The target is a UPF0033 domain-containing protein from Rhodospirillales, and the chain shown may be just one domain of it. Its site spans a loop rich in polar and charged residues and an adjoining face of beta strands with many nonpolar side chains. The binder is a 121-residue nanobody.

Target sequence: MTRSAAYVPDFNVQEEPRIAVLDITTEKCPMTFVRTRLALDGLPPGGLLAVRLKGEEPLKNISRSARALGHTILSDVPQPDGSVVLTLRKKQETPAS

Starting binder sequence: EVQLVESGGGLVQPGGSLRLSCAASGSSGVIYYPAWYRQAPGKGRELVAGITIGGGPEYADSVKGRFTISRDNAKNTLYLQMNSLRPEDTAVYYCAFSYIDFSALRPTRYWGQGTLVTVSS

The predicted pose of the binder on its target:
Amino acid sequence: MTRSAAYVPDFNVQEEPRIAVLDITTEKCPMTFVRTRLALDGLPPGGLLAVRLKGEEPLKNISRSARALGHTILSDVPQPDGSVVLTLRKKQETPAS
Amino acid sequence: EVQLVESGGGLVQPGGSLRLSCAASGSSGVIYYPAWYRQAPGKGRELVAGITIGGGPEYADSVKGRFTISRDNAKNTLYLQMNSLRPEDTAVYYCAFSYIDFSALRPTRYWGQGTLVTVSS
Repeated sequence: MTRSAAYVPDFNVQEEPRIAVLDITTEKCPMTFVRTRLALDGLPPGGLLAVRLKGEEPLKNISRSARALGHTILSDVPQPDGSVVLTLRKKQETPAS
Repeated sequence: EVQLVESGGGLVQPGGSLRLSCAASGSSGVIYYPAWYRQAPGKGRELVAGITIGGGPEYADSVKGRFTISRDNAKNTLYLQMNSLRPEDTAVYYCAFSYIDFSALRPTRYWGQGTLVTVSS
């Protein structure tokens, strides 16, 4: 038996990790990288970005560039329409020694 | 359209165990935060456990060490193994999946209808 009639506000949903979302399926290089980099720059350290992109070249270029900048690729998920969703985590800050 | 169906609830004595299942059907994109919530009568819904992308399972302090969240990606099923159950664990347990909606450029969360767990002598 569900309690649909006594719905409580979703304030506990704030414990869900936030994720920024970017769709660059209509972009061409270098704008695919430029837009992805701008989205990553806007994140706090450790922040998450999901990028929907199309094409092997953008996938490879963005993946290599993100790794070179110290970011982490958490997943890459093909979609039925031929696009790929790439999930990135912005690098964490390392405390100064 | 995503549908989530919970199962595995029931009556159990204190110290007992239950395993909850949540079967997801349909597809609405990339699912990034499968989680279990619970709601005791007259109380708000609270997070019990969730699986973060890349970070693995996270648990509420009240269930840490007693509950284990896991997922079978091949069956698109989320599990919650509940051990050492206590009367205060009595609640309706809900699974929830957040998916990334590229039309809205934000996540959307889907909820199951819940499965009752009663821990009582």

Numbering runs sequentially along each chain and follows no antibody scheme. Structures and outcomes alike are computed, and none has been confirmed by experiment.

At the start, the binder's CDR1 lays Y32 and Y33 against the target loop around E16 and P17, while its V30 meets target V77 and V85. In CDR2, I53 touches target L74 and T87. In CDR3, I100, F102 and L105 gather around target V21, and S98 and R109 reach target E16. Each variant carries one or more swaps in the binder and is compared with the template, meaning the best design so far.

We begin with Y32F+R109K, whose predicted affinity improves over the starting template. Binder Y32 touches target E16 and I19 and hydrogen-bonds to the backbone of P17. Phenylalanine gives up that bond and lies against target P17, R18, I19 and L48, so a purely nonpolar ring may suit this patch better. Binder K109 keeps the salt bridge to target E16, and framework Y37 replaces S98 as a hydrogen-bond partner of that glutamate. Neither swap can be credited alone, and both enter the template.

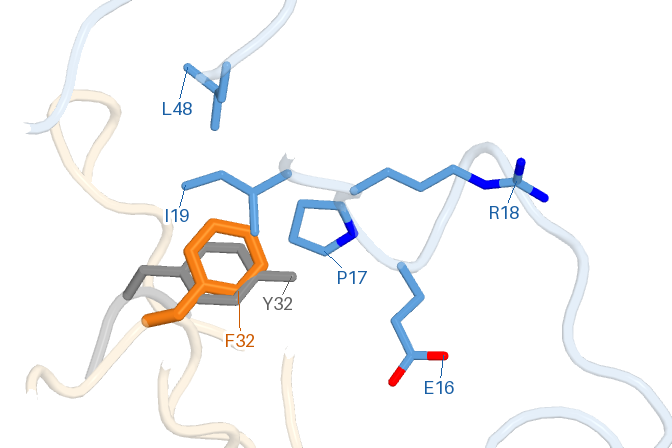
Y32F beside target E16, P17, R18, I19 and L48, with the old side chain gray, the new one orange and target residues blue. These views use one predicted model apiece and draw its polar contacts as dashes; the text goes by what most predictions agree on, which may be fewer bonds.

With Y33T+L105V in place, the target is predicted to be engaged far worse than by the template. Binder Y33 rests against target E16 and P17, whereas L105 only grazes target V21 and D23. The variant has no reliable placement, so there are no new contacts to read. Losing the broad tyrosine ring is a plausible cause, though the second swap may contribute.

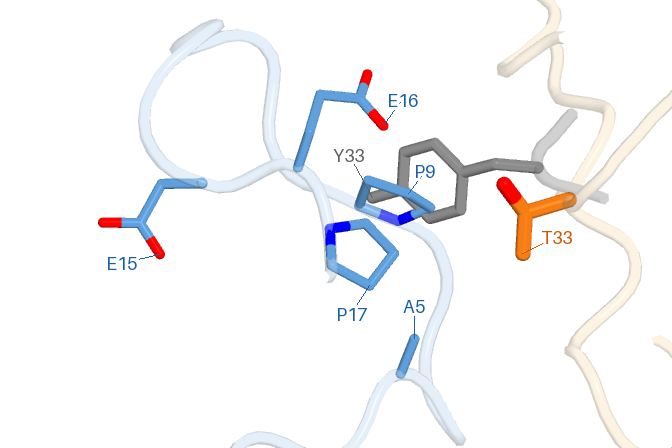
Y33T with target A5, P9, E15, E16 and P17.

If I53V+F102R is applied, binding is expected to drop steeply. In the template, binder I53 meets target L74 and T87, and F102 nestles among target V21, L22, D23, A50, V51, R52 and V85. Again the complex cannot be modelled with confidence. Arginine would bring a positive charge into largely nonpolar surroundings next to the target's own R52, which seems more disruptive than trimming one carbon from isoleucine.

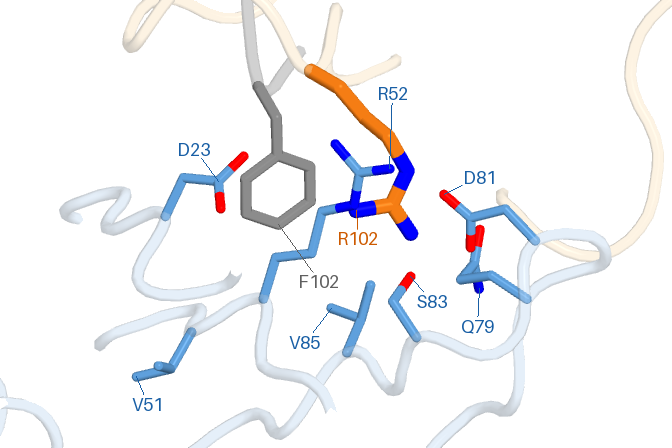
F102R near target D23, R52 and V85, with the variant laid onto the earlier design's pose.

For F32P, the model expects binding to fall sharply. The binder's ring at 32 covers target P17, R18, I19 and L48, and with proline there no dependable pose emerges. This swap stands alone, so the loss belongs to this position. Proline is nonpolar but short, and it restricts the backbone, so it probably cannot cover the same surface and may also distort CDR1.

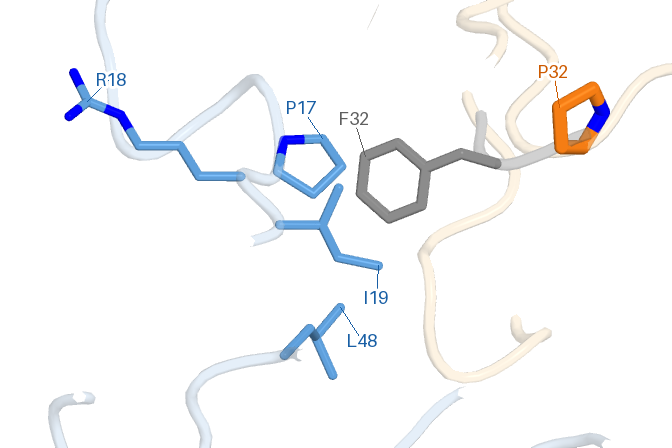
F32P with target P17, R18, I19 and L48, the variant laid onto the earlier design's pose.

Against the template, G55I is predicted to make a better binder. Glycine at this CDR2 position has no lasting contact, while isoleucine reaches target L74. The binder shifts: its I53 picks up target S75, its F32 lets go of target R18, and its F102 leaves target A50. The gain likely comes from covering a leucine with another nonpolar side chain, perhaps helped by the new seating. G55I joins the template.

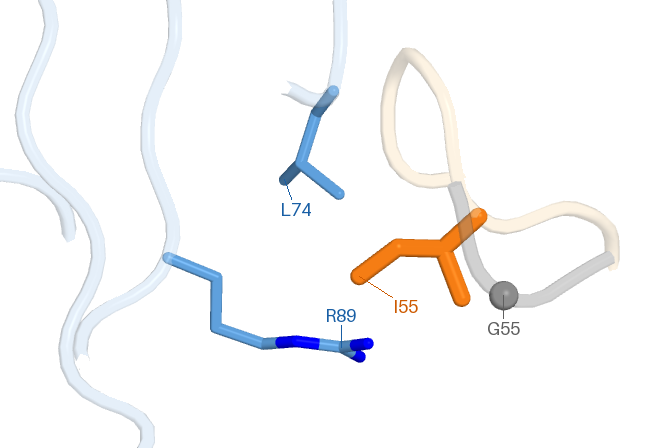
G55I with target L74 and R89.

The predicted affinity of F102Q is greatly diminished versus the template. The phenylalanine's contacts with target V21, L22, D23, V51, R52 and V85 give way to a backbone hydrogen bond with R52 and a contact with P80. The pose moves, and although binder L105 gains target D23, CDR2 loses target L74, S75 and T87. This single swap suggests that the ring anchors the wider interface in a way a flexible, polar amide cannot.

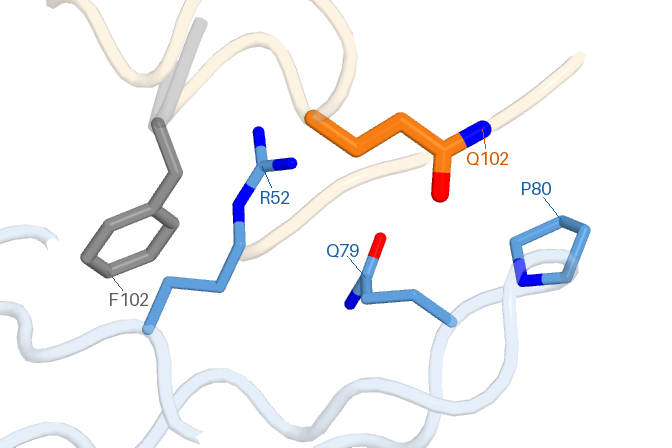
F102Q with target R52, Q79 and P80, the old binder laid onto the new pose.

With Y33T+F102W, the modelled hold on the target is much weaker than the template's. Binder T33 keeps no consistent contact where tyrosine meets target E16 and P17. Tryptophan at 102 still touches target V21, D23, R52 and V85 and adds A50, but misses L22 and V51. As the pose shifts, binder F32 loses target P17, and CDR2 loses target L74 and S75. The larger ring may fit less well, but its effect cannot be separated from the loss of Y33.

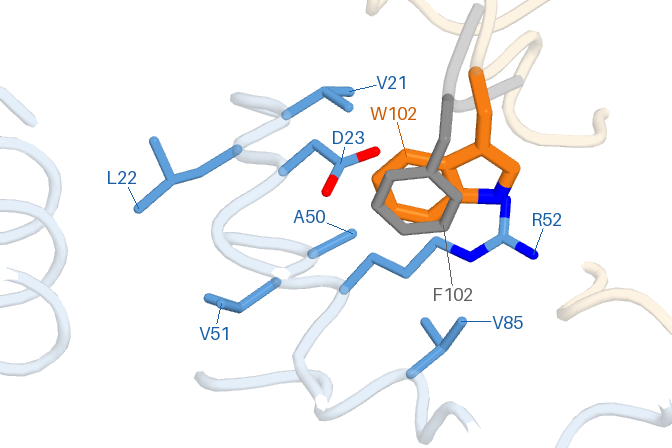
F102W among target V21, L22, D23, A50, V51, R52 and V85.

If the template takes G29H+F102Y, predicted binding goes far down. Binder G29 only brushes target Q79, and histidine finds no stable partner. Tyrosine at 102 retains target V21, D23 and R52 but loses L22, V51 and V85, while binder F32 comes away from target P17 and L48. The added hydroxyl may keep the ring from settling against the nonpolar strands, although histidine could also disturb CDR1.

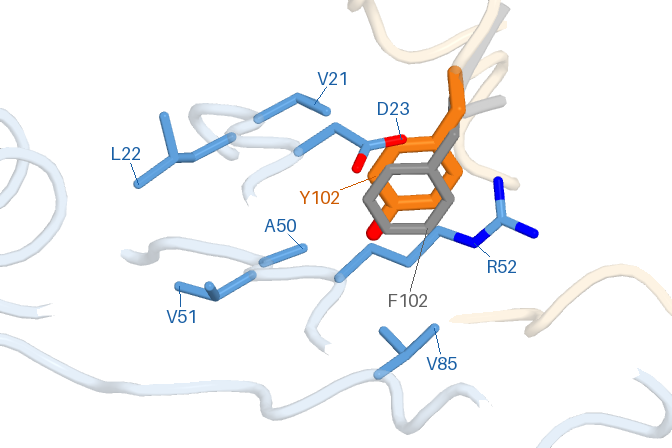
F102Y among target V21, L22, D23, A50, V51, R52 and V85.

For Y33G+Y59K, the model expects a large fall in binding. Glycine removes the ring that lies against target E16 and P17, while binder position 59 has no persistent contact as either tyrosine or lysine. The binder moves, bringing its R45 to target F11 but separating its V30 from target V77, its L47 from target E15 and its Y37 from target E16. Since only position 33 gives up direct contacts, it is the likelier cause.

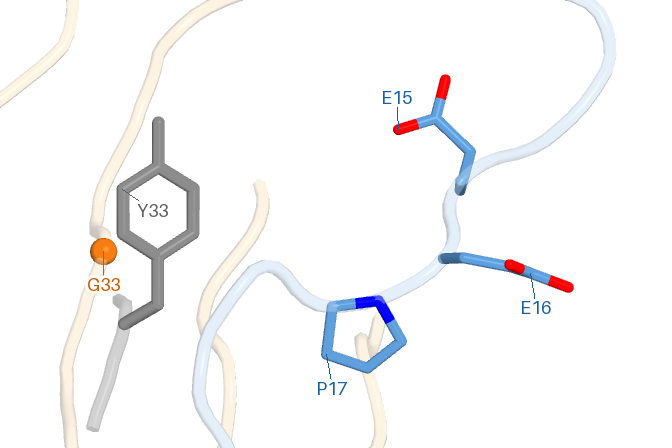
Y33G with target E15, E16 and P17.

Compared with the template, S98Q+L105P is predicted to yield a stronger binder. Binder S98 has no regular contact at this stage, and the longer glutamine hydrogen-bonds to target E16. Position 105 stays marginal, trading a light touch on target V21 and D23 for one on I19. Binder F32 regains target R18, F102 regains target A50, and Y37 settles against target E16, while I53 loses target T87 and I100 loses target I19 and V21. The new bond may help, as may proline's stiffening of CDR3, but the two are not tested apart. Both are carried forward.

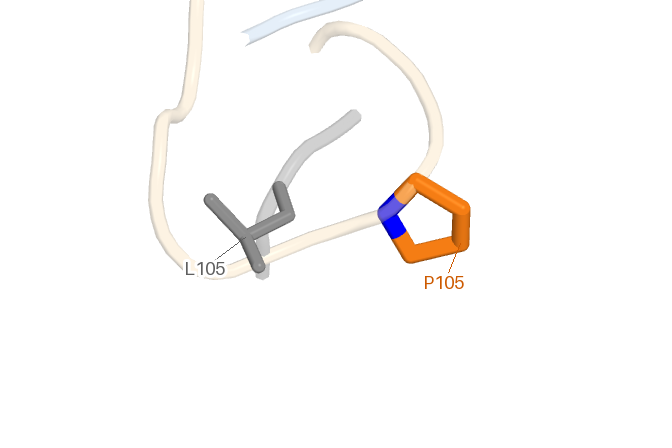
L105P, with the old binder laid onto the new pose and no target residue close enough to be drawn.

Predicted affinity for G29P+D101S is far below the template's. Binder position 29 just grazes target Q79 before and after, and position 101 does the same with target V21. The contacts do not explain this result. An effect on loop shape is possible, since proline allows far fewer backbone conformations than glycine.

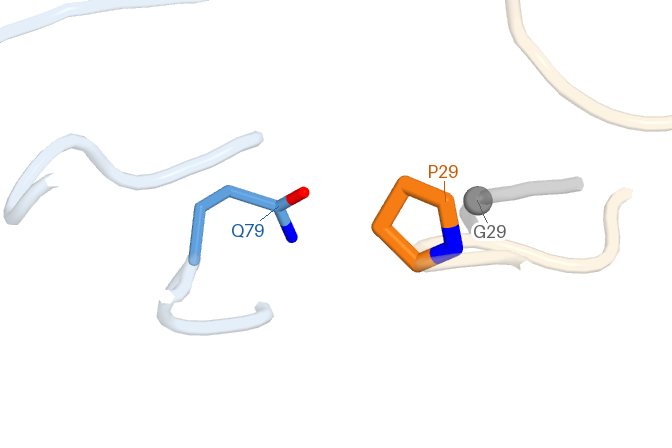
G29P with target Q79.

With F32N in place, the target is expected to be held far less well. The template's contacts from binder F32 to target P17, R18, I19 and L48 have no readable counterpart, because the variant's placement is uncertain. Asparagine is small and polar, and unlike proline it leaves the backbone free. That both fare so badly suggests this position needs the broad surface of an aromatic ring.

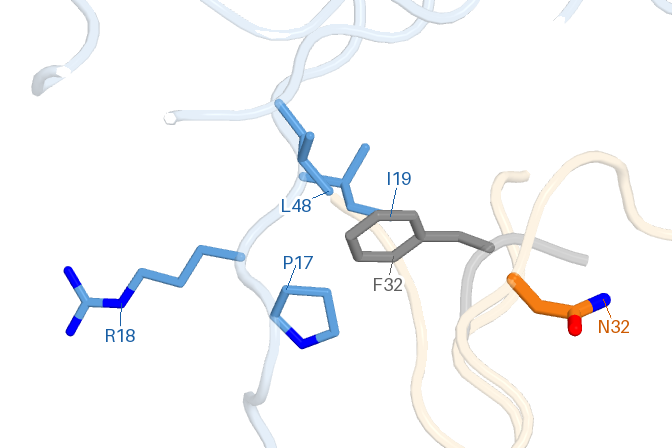
F32N with target P17, R18, I19 and L48.

If Y33M+F102L is applied, binding is predicted to go down a long way. Binder Y33 now rests on target P17, and F102 fills its place between target V21, A50, V85 and their neighbors. The variant gives no trustworthy pose. Both replacements are hydrophobic but lack a flat ring, so shape may matter as well as nonpolar character at one or both positions.

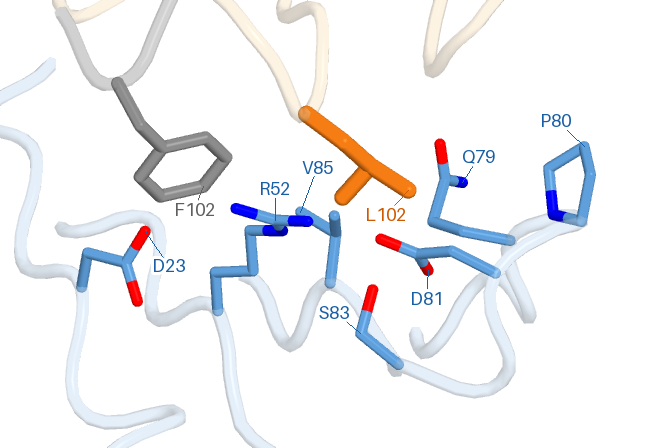
F102L near target D23, R52 and V85, with the variant laid onto the earlier design's pose.

For Y33R+T52S, the model expects binding to decline heavily. Arginine at 33 still meets target P17, but binder position 52, a methyl group smaller, now only skims that proline. CDR2 rearranges its contacts: I53 trades target S75 for L74, I55 loses target L74, and the G54 backbone hydrogen-bonds to target R89. Binder F32 also loses target R18. Tyrosine and threonine together may cradle the proline more snugly than their replacements.

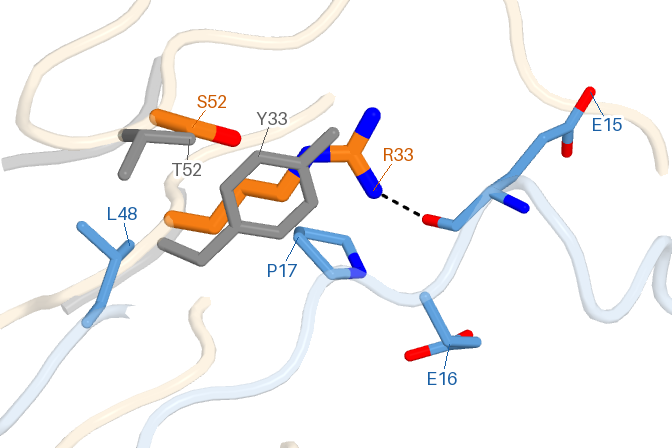
Y33R+T52S with target E15, E16, P17 and L48.

Against the template, D101L+F102V is predicted to leave a poorer binder. Binder position 101 goes from a faint contact with target V21 to a backbone hydrogen bond with target R52. Valine at 102 keeps only R52 of the phenylalanine's partners. Binder I100 takes up target V85, and F32 loses target R18. The decline is clear but milder than in the other variants that replace F102, perhaps because its neighbors partly compensate.

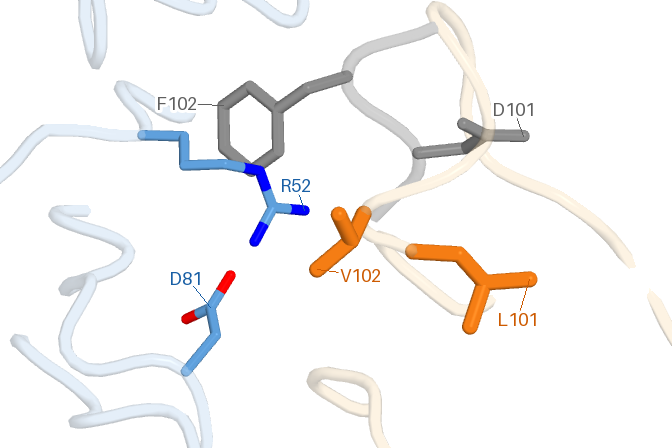
D101L+F102V with target R52 and D81, the old binder laid onto the new pose.

The modelled affinity of Y33L+I53L is much lower than the template's. Leucine at 33 still touches target P17, while leucine at 53 exchanges a firm contact with target S75 for glancing ones with L74, S75 and T87. The pose shifts, and binder I100 gains target V21, but V30 loses target V77 and Y37 no longer lies against target E16. Either swap could be responsible, and merely touching P17 appears not to be enough.

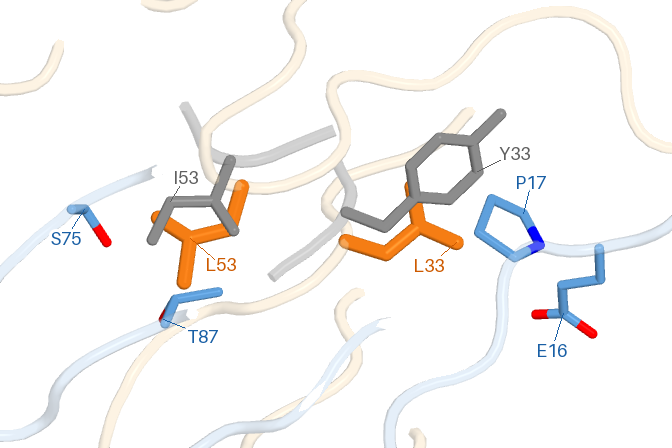
Y33L+I53L with target E16, P17, S75 and T87.

The best design overall is therefore the template carrying Y32F+G55I+S98Q+L105P+R109K. It is predicted to bind far better than the starting nanobody, and its interface is modelled with confidence.

Final binder sequence: EVQLVESGGGLVQPGGSLRLSCAASGSSGVIFYPAWYRQAPGKGRELVAGITIGIGPEYADSVKGRFTISRDNAKNTLYLQMNSLRPEDTAVYYCAFQYIDFSAPRPTKYWGQGTLVTVSS

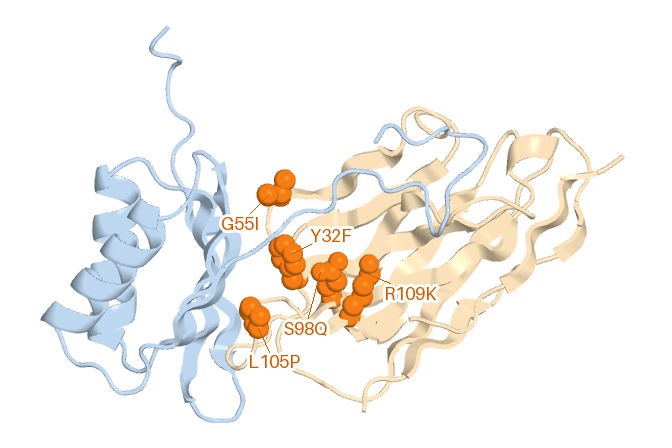
The whole final complex, with the target pale blue, the binder pale orange and side chains that differ from the start as orange spheres.

For this target, the predictions favor phenylalanine at two binder positions: 102, in the strand patch around target V21, A50 and V85, and 32, over target P17, R18, I19 and L48. They also favor keeping binder Y33 against target P17. Every variant replacing it fares far worse, although each carries a second swap. In CDR2, they favor a nonpolar side chain at 55, where isoleucine ends up against target L48 and L74, with T52 and I53 retained. Target E16 appears best served by polar partners, here hydrogen bonds from binder Y37 and Q98 and a salt bridge from K109.

The predictions argue most directly against proline or a small polar residue at binder position 32, and against glutamine at 102. Charged, aliphatic and larger aromatic replacements at 102 also lose, though only as parts of pairs. Even lightly touching positions, such as binder 29 and 101, cannot be assumed free to change.